Side-chain changes in a nanobody designed against an ArsR family regulator

The target was an ArsR family transcriptional regulator from Desulfobulbaceae.

Target sequence: MRIYDLVMKDIADILKGLSEEVRLRLLLLLHRHGELCVCELIGALGLPQSTISRHLAYLKHSGWVTGSRRGAWMHYRLAPNPEPLRREILSALAGEAKNRAEVQQDEVNLALYLQNKTNQERCR

Starting nanobody (VHH), numbered sequentially along the chain: EVQLVESGGGLVQPGGSLRLSCAASGRTSSLLSMGWFRQAPGKGRELVASINIGNGATYYPDSVEGRFTISRDNAKRMVYLQMNSLRAEDTAVYYCAARGYDPSGNLIIYWGQGTQVTVSS

Co-folded model of the target and the binder:
């Protein structure tokens, strides 16, 4: 059942949001882990905060993610109730990317970051 | 506060199977994801499975893909790790972990105490 009536410009804008390796990696982490803060995404990708924040802003403007402030820090998740096209693209991307070295390394790095966090550490 | 208690570890022969359980109690409504880590002697902890509590999405590293399956039972507040086709390399202490918000809104990780899995002839 179609819920949205997308014009071709909307479809192009959806795909443009994904035309960057960093943004694909950010989306895959959010898909698998739910909500992540900027510091966890920095820890996973090993990129400067300004780079991560710029790409998250792009993903937000293109409708892929939403942000929320929790205390001093921004947290991001996949946008709720996405158009069917977005769901199908993300599913295909997740299946294709699961064994890619960059994706596996991001998961290893996130796990290392998280295991070095104690109950006393905060997302900073 | 969230408490995690693992069970189901033990000694098993290569090729065998084990099912680990993790009981979560306390403020479990704030959890975002749960998962299993393992730590072999002389090595760091590594993630072996995770599940997104909201959408059910899972992740497995290549070393366990196709052999390990994470699942959950929300009614019992349980998370399970089914481990099949076990190898000597899977010998480790296995830890349940949960990621969520504490009452102050900080994102933190809760850890269980671990359960030993030994794969040996």
């Amino acid at each position: 059942m179609r819920i949205y009536d997308l014009v071709m410009k909307d479809i192009a804008d959806i795909l443009k949001g994904l035309s960057e390796e960093v943004r694909l990696r950010l989306l895959l982490l959010l898909h698998r882990h739910g909500e992540l803060c900027v510091c966890e995404l920095i820890g996973a990708l090993g990129l400067p905060q300004s780079t991560i924040s710029r790409h998250l802003a792009y993903l937000k403007h293109s409708g892929w993610v939403t942000g929320s402030r929790r205390g001093a820090w921004m947290h991001y998740r996949l946008a709720p109730n996405p158009e069917p096209l977005r769901r199908e693209i993300l599913s295909a991307l997740a299946g294709e990317a699961k064994n890619r070295a960059e994706v596996q390394q991001d998961e290893v790095n996130l796990a290392l970051y998280l295991q070095n966090k104690t109950n006393q550490e905060r997302c900073r | 506060e969230v408490q995690l208690v693992e069970s189901g570890g033990g000694l098993v022969q290569p090729g065998g199977s084990l099912r680990l359980s993790c009981a979560a109690s306390g403020r479990t409504s704030s959890l975002l994801s749960m998962g299993w880590f393992r730590q072999a002697p002389g090595k760091g902890r590594e993630l072996v499975a995770s599940i997104n509590i909201g959408n059910g999405a899972t992740y497995y590293p290549d070393s366990v893909e196709g052999r390990f399956t994470i699942s959950r039972d929300n009614a019992k507040r349980m998370v399970y790790l089914q481990m099949n086709s076990l190898r000597a390399e899977d010998t480790a202490v296995y830890y349940c972990a949960a990621r969520g918000y504490d009452p102050s809104g900080n994102l933190i990780i809760y850890w269980g105490q671990g359960t030993q899995v030994t794969v040996s002839s």

Every structure and every judgment about binding here came from prediction, and none from measurement.

The first variant carried p.Leu32His in CDR1 of the nanobody, where the leucine rested against the target's Glu35. It ranked lower than its parent, the starting design, and was set aside. The variant could not be placed reliably on the target, so the histidine's contacts were unknown. A flat, polar ring may have been a poor substitute for an aliphatic side chain at this spot.

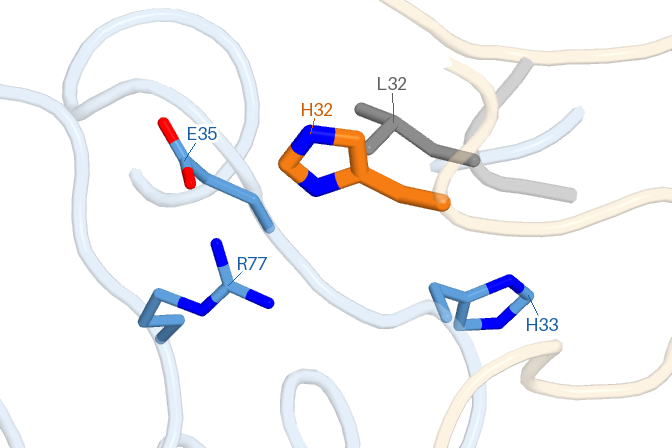
The p.Leu32His site with target His33, Glu35 and Arg77, showing the old side chain in gray, the new one in orange and target residues in blue. Throughout, dashed lines are the polar contacts of just the one model drawn; a bond that most other predictions lack is treated as absent in the text.

In CDR2, p.Asn55Asp altered an asparagine that formed a hydrogen bond with the backbone of the target's His31. This variant was expected to be a weaker binder than the parent, and its position on the target was uncertain. Aspartate has nearly the shape of asparagine, but its side chain is negatively charged and cannot donate a hydrogen bond. Either difference could have spoiled the backbone contact.

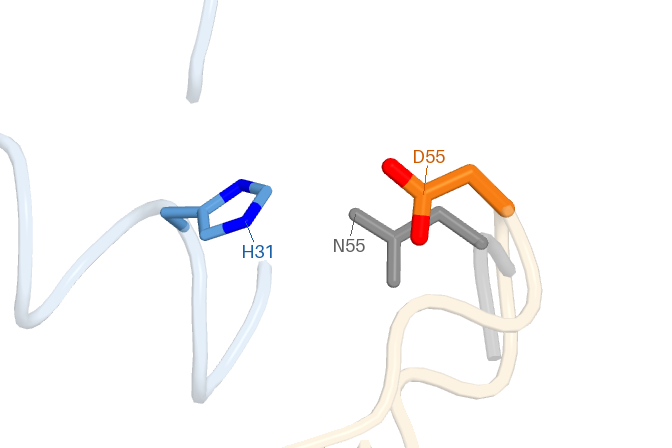
The p.Asn55Asp mutation beside target His31.

Nearby in CDR2, p.Ala57Ile replaced an alanine that lay against the same target histidine. The design ranked lower, and the starting sequence remained the parent. No dependable arrangement of the complex emerged, but a space that suited a methyl group may have been too tight for the branched isoleucine.

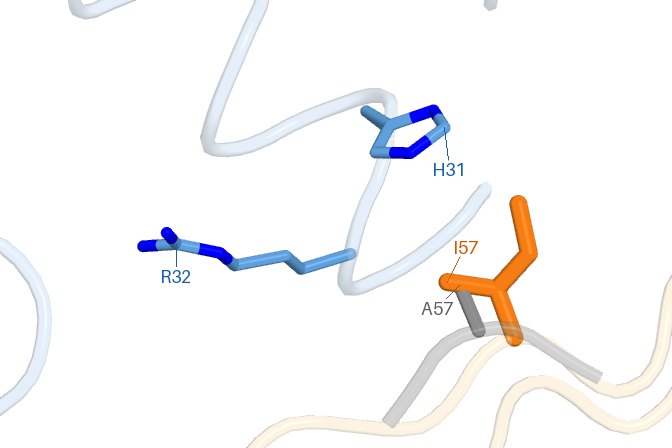
The p.Ala57Ile mutation with target His31 and Arg32.

The mutation p.Tyr101Lys fell in CDR3. The tyrosine hydrogen-bonded to the target's Glu35 and Arg70, and it lay against both of these residues and His75. The variant ranked far higher and became the parent. Lys101 formed a salt bridge with target Glu35, although it also sat near the like charges of target Arg70 and Arg77. Elsewhere in the loop, the binder's Asp102 gained a salt bridge with target Arg122, and its Leu107 came to rest against target Glu35 and Leu36. The new charge pairing, together with a better seating of the loop, probably outweighed both the repulsion and the loss of the aromatic ring. A well-connected residue could therefore still be worth replacing.

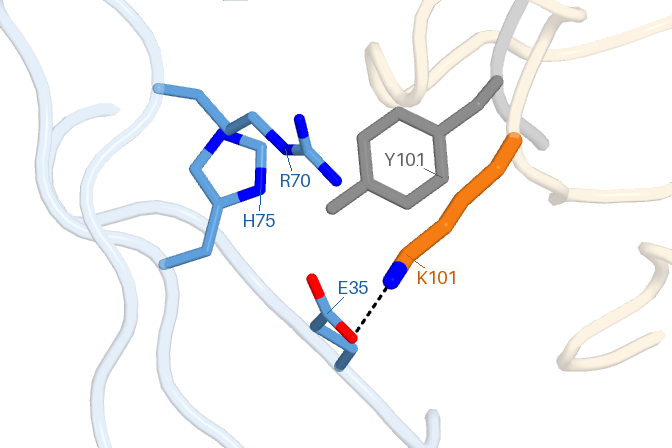
The p.Tyr101Lys mutation among target Glu35, Arg70 and His75.

With Lys101 in place, p.Ile108Val shortened a CDR3 side chain that touched the target's Gln120. The result was expected to be a stronger binder, and the mutation was carried forward. Val108 itself kept no consistent contact with the target. At a distance, the binder's Asn52 gained packing against target Arg32, while its Ser33 lost packing against target His33. The smaller residue may have let the nanobody settle differently, but the contacts did not clearly explain the gain.

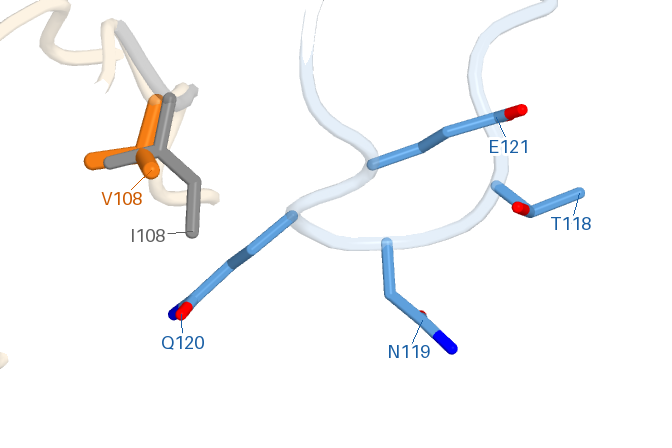
The p.Ile108Val mutation with target Thr118, Asn119, Gln120 and Glu121.

Next, p.Tyr110Phe removed the hydroxyl from a CDR3 tyrosine that had no lasting contact with the target. The variant ranked about level with the parent and was not adopted. The phenylalanine likewise stayed out of regular contact, which suggested that the hydroxyl mattered little. Packing was lost between binder Asn52 and target Arg32 and between binder Asp62 and target Gln104, without evident cost.

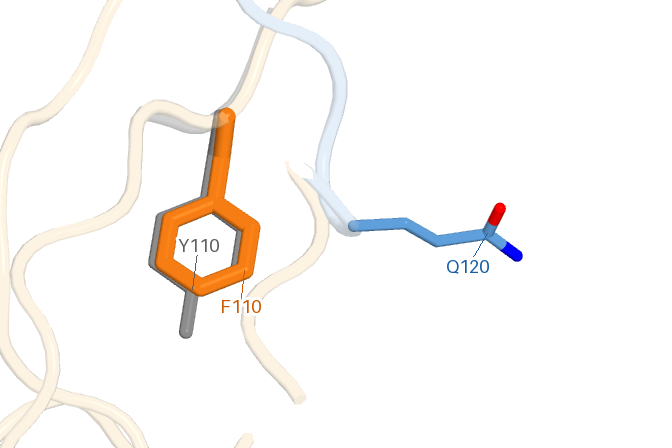
The p.Tyr110Phe mutation shown with target Gln120.

Another CDR3 mutation, p.Asn106Leu, replaced an asparagine that only grazed the target's Arg70 and Arg122. It ranked far lower than the parent, and the prediction gave no trustworthy placement of the nanobody. Such light contacts did not account for so large a drop. Asparagine can adopt backbone angles that leucine tolerates poorly, so it may have supported the shape of the loop. A hydrophobic group may also have been ill suited to these charged surroundings.

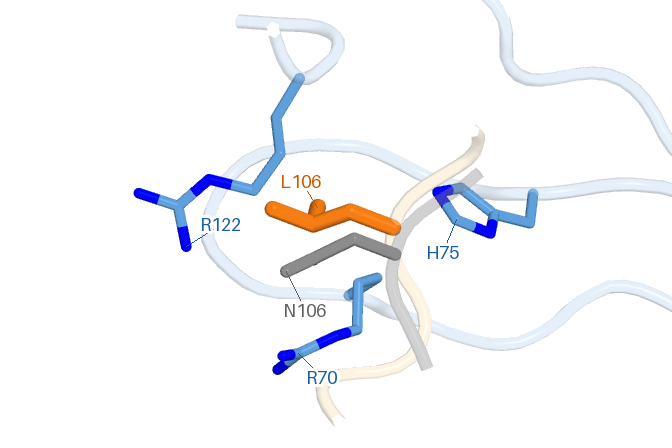
The p.Asn106Leu variant laid onto the parent's pose, with target Arg70, His75 and Arg122.

The variant p.Leu32Asn returned to the CDR1 leucine, which still lay against target Glu35. A far weaker binder was expected, and no clear binding geometry was found. Histidine and asparagine differ in shape, but both are more polar than leucine and both lost ground. A reasonable inference was that this position needed a nonpolar surface, perhaps to meet the methylene groups of the glutamate.

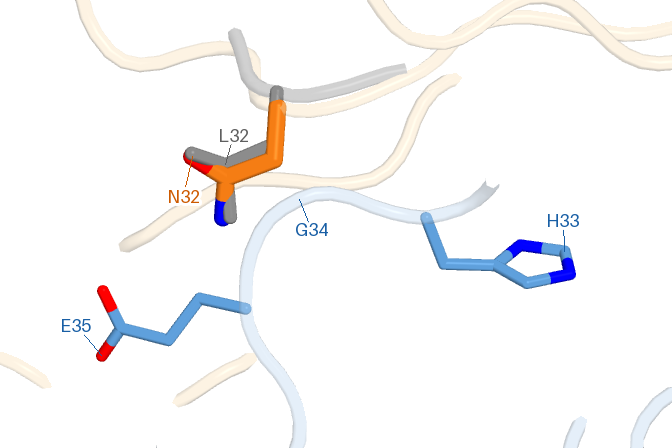
The p.Leu32Asn variant superimposed on the parent's pose, with target His33, Gly34 and Glu35.

In p.Ser104Ala, the mutated CDR3 residue was a serine whose backbone hydrogen-bonded to target Arg70. The ranking was essentially unchanged, and the parent was retained. Ala104 made no persistent contact with the target, so neither that hydrogen bond nor the serine hydroxyl appeared to contribute much.

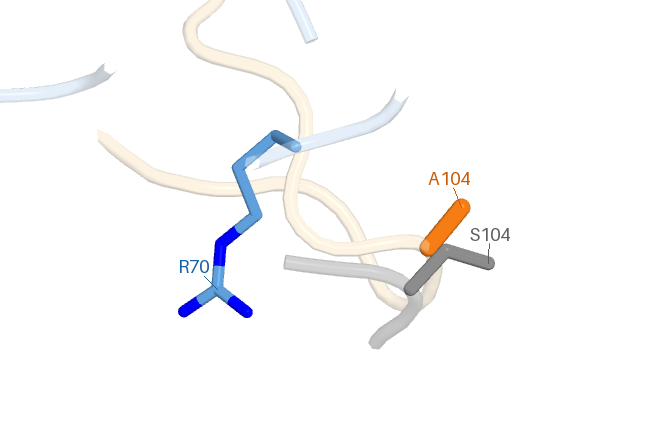
The p.Ser104Ala mutation near target Arg70.

The same substitution in CDR1, p.Ser33Ala, affected a serine that lightly brushed the target's Arg32 and His33. This design ranked lower than the parent. The alanine sat against target His33, but the binder's Arg99 lost its hydrogen bond to that residue's backbone. Target Gln104 also lost its hydrogen bond with the backbone of binder Tyr60 and its packing with binder Asp62. The serine may have helped align the surrounding interface, so that a small local gain came at a greater cost elsewhere.

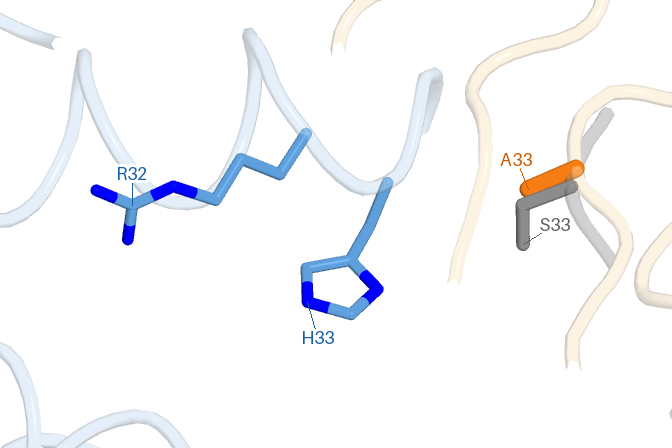
The binder's p.Ser33Ala mutation with target Arg32 and His33.

The mutation p.Tyr59Gly removed a CDR2 side chain that lay across the target's Arg32, Gln104 and Glu107 and hydrogen-bonded to Gln104. The variant ranked far lower, and its mode of binding was left unresolved. Glycine offers neither a ring for packing nor a hydroxyl for hydrogen bonding, so a broad contact with these helical residues was probably lost.

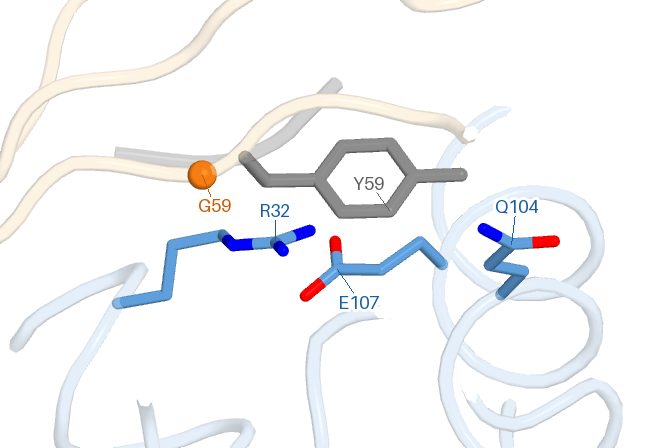
The p.Tyr59Gly mutation with target Arg32, Gln104 and Glu107.

In CDR3, p.Arg99Lys exchanged one basic residue for another. The arginine formed a salt bridge with target Glu40 and hydrogen bonds to the backbone of target His33 and Glu35. The lysine variant was expected to be a much weaker binder and could not be positioned with confidence. Positive charge alone was apparently insufficient. Arginine's longer side chain ends in a flat guanidinium group that can engage several acceptors at once, a geometry that lysine probably could not reproduce.

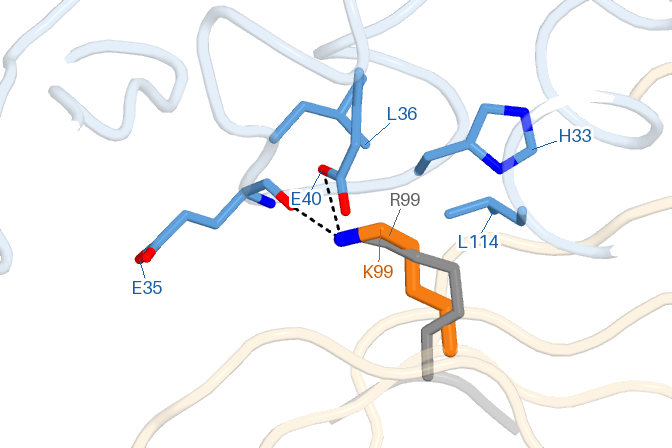
The p.Arg99Lys mutation with target His33, Glu35, Leu36, Glu40 and Leu114.

With p.Tyr59Ser, a small hydroxyl-bearing residue took the place of the tyrosine that spanned target Arg32, Gln104 and Glu107. The design ranked far below the parent and yielded no reliable complex. Serine's hydroxyl sits much closer to the backbone than tyrosine's. Taken with the glycine result, this suggested that the site depended on the reach and surface of the large side chain.

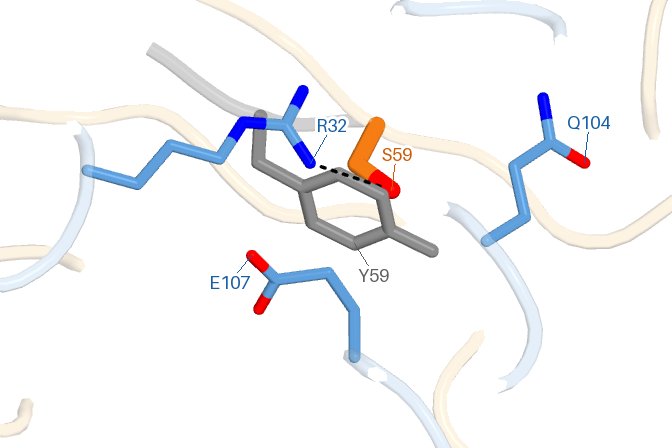
The p.Tyr59Ser mutation with target Arg32, Gln104 and Glu107.

The CDR3 mutation p.Ile109Leu changed an isoleucine that made only glancing contact with the target's Leu114 and Asn119. It ranked higher, and this variant became the parent. Leu109 packed against Leu114, which lies in a target helix. Isoleucine and leucine are isomers, so the gain probably came from shape: moving the branch one carbon outward may have brought the methyl groups into better hydrophobic contact.

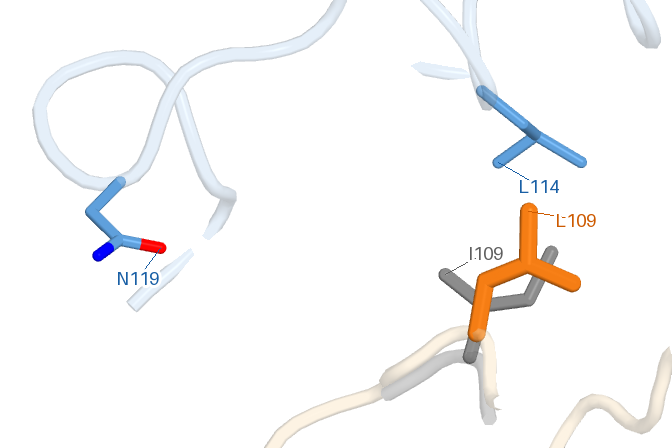
The p.Ile109Leu mutation beside target Leu114 and Asn119.

At the same position, p.Leu109Phe put an aromatic ring in place of the leucine that now met target Leu114. The expectation was for a far weaker binder, and the leucine was kept. The phenylalanine's contacts could not be established. Its larger, rigid ring may not have fitted, and the comparison of isoleucine, leucine and phenylalanine implied that hydrophobicity helped only in a suitable shape.

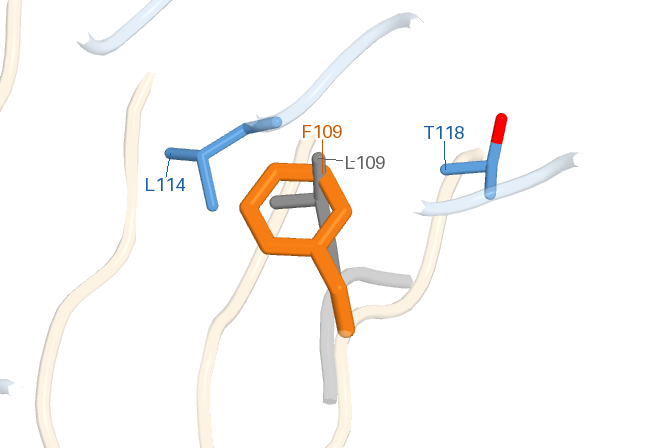
The p.Leu109Phe mutation beside target Leu114 and Thr118.

The mutation p.Tyr59Gly was then made in the Leu109 parent, where the tyrosine still contacted target Arg32, Gln104 and Glu107 and hydrogen-bonded to Gln104. Once again the variant ranked far lower, with no well-defined position on the target. The improved packing at binder position 109 evidently could not compensate for the missing tyrosine.

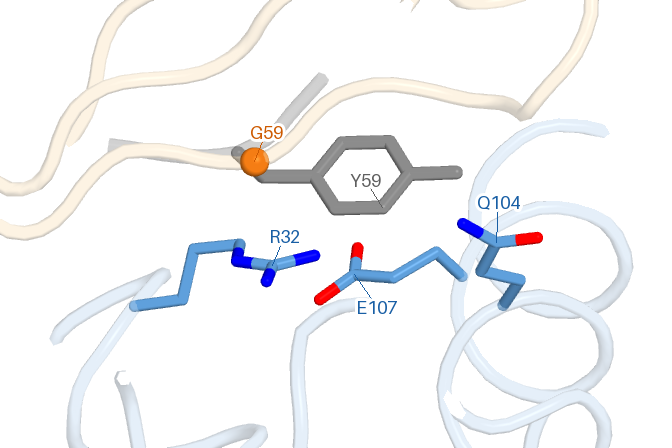
The p.Tyr59Gly mutation in the Leu109 parent, with target Arg32, Gln104 and Glu107.

The best design overall was p.Tyr101Lys + p.Ile108Val + p.Ile109Leu, with all of its mutations in CDR3. It ranked far higher than the starting nanobody, and its interface was predicted with confidence.

Final sequence: EVQLVESGGGLVQPGGSLRLSCAASGRTSSLLSMGWFRQAPGKGRELVASINIGNGATYYPDSVEGRFTISRDNAKRMVYLQMNSLRAEDTAVYYCAARGKDPSGNLVLYWGQGTQVTVSS

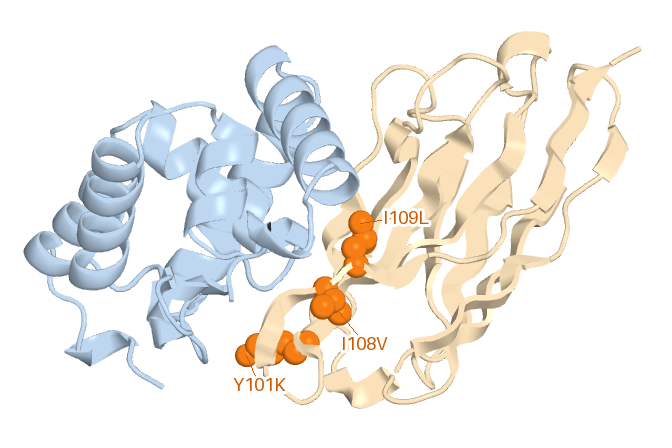
The whole final complex, with the target in pale blue, the binder in pale orange and the side chains that differ from the start as orange spheres.

Against this target, the predictions favored a binder that met the acidic residues with particular basic side chains: Arg99 for target Glu40 and the nearby backbone, and Lys101 for target Glu35. In CDR2 they favored the large ring of Tyr59 across target Arg32, Gln104 and Glu107, with a neutral amide at position 55 and a small residue at 57 beside target His31. Leucine was preferred at binder positions 32 and 109, against target Glu35 and Leu114 respectively, as were serine at 33 and valine at 108. Binder Asn52, Leu107 and several framework residues also contributed to the modelled interface but were never varied, while positions 104 and 110 tolerated conservative changes. The predictions argued against polar residues at binder position 32, an acid at 55, extra bulk at 57 or 109, small side chains at 59, lysine at 99 and leucine at 106.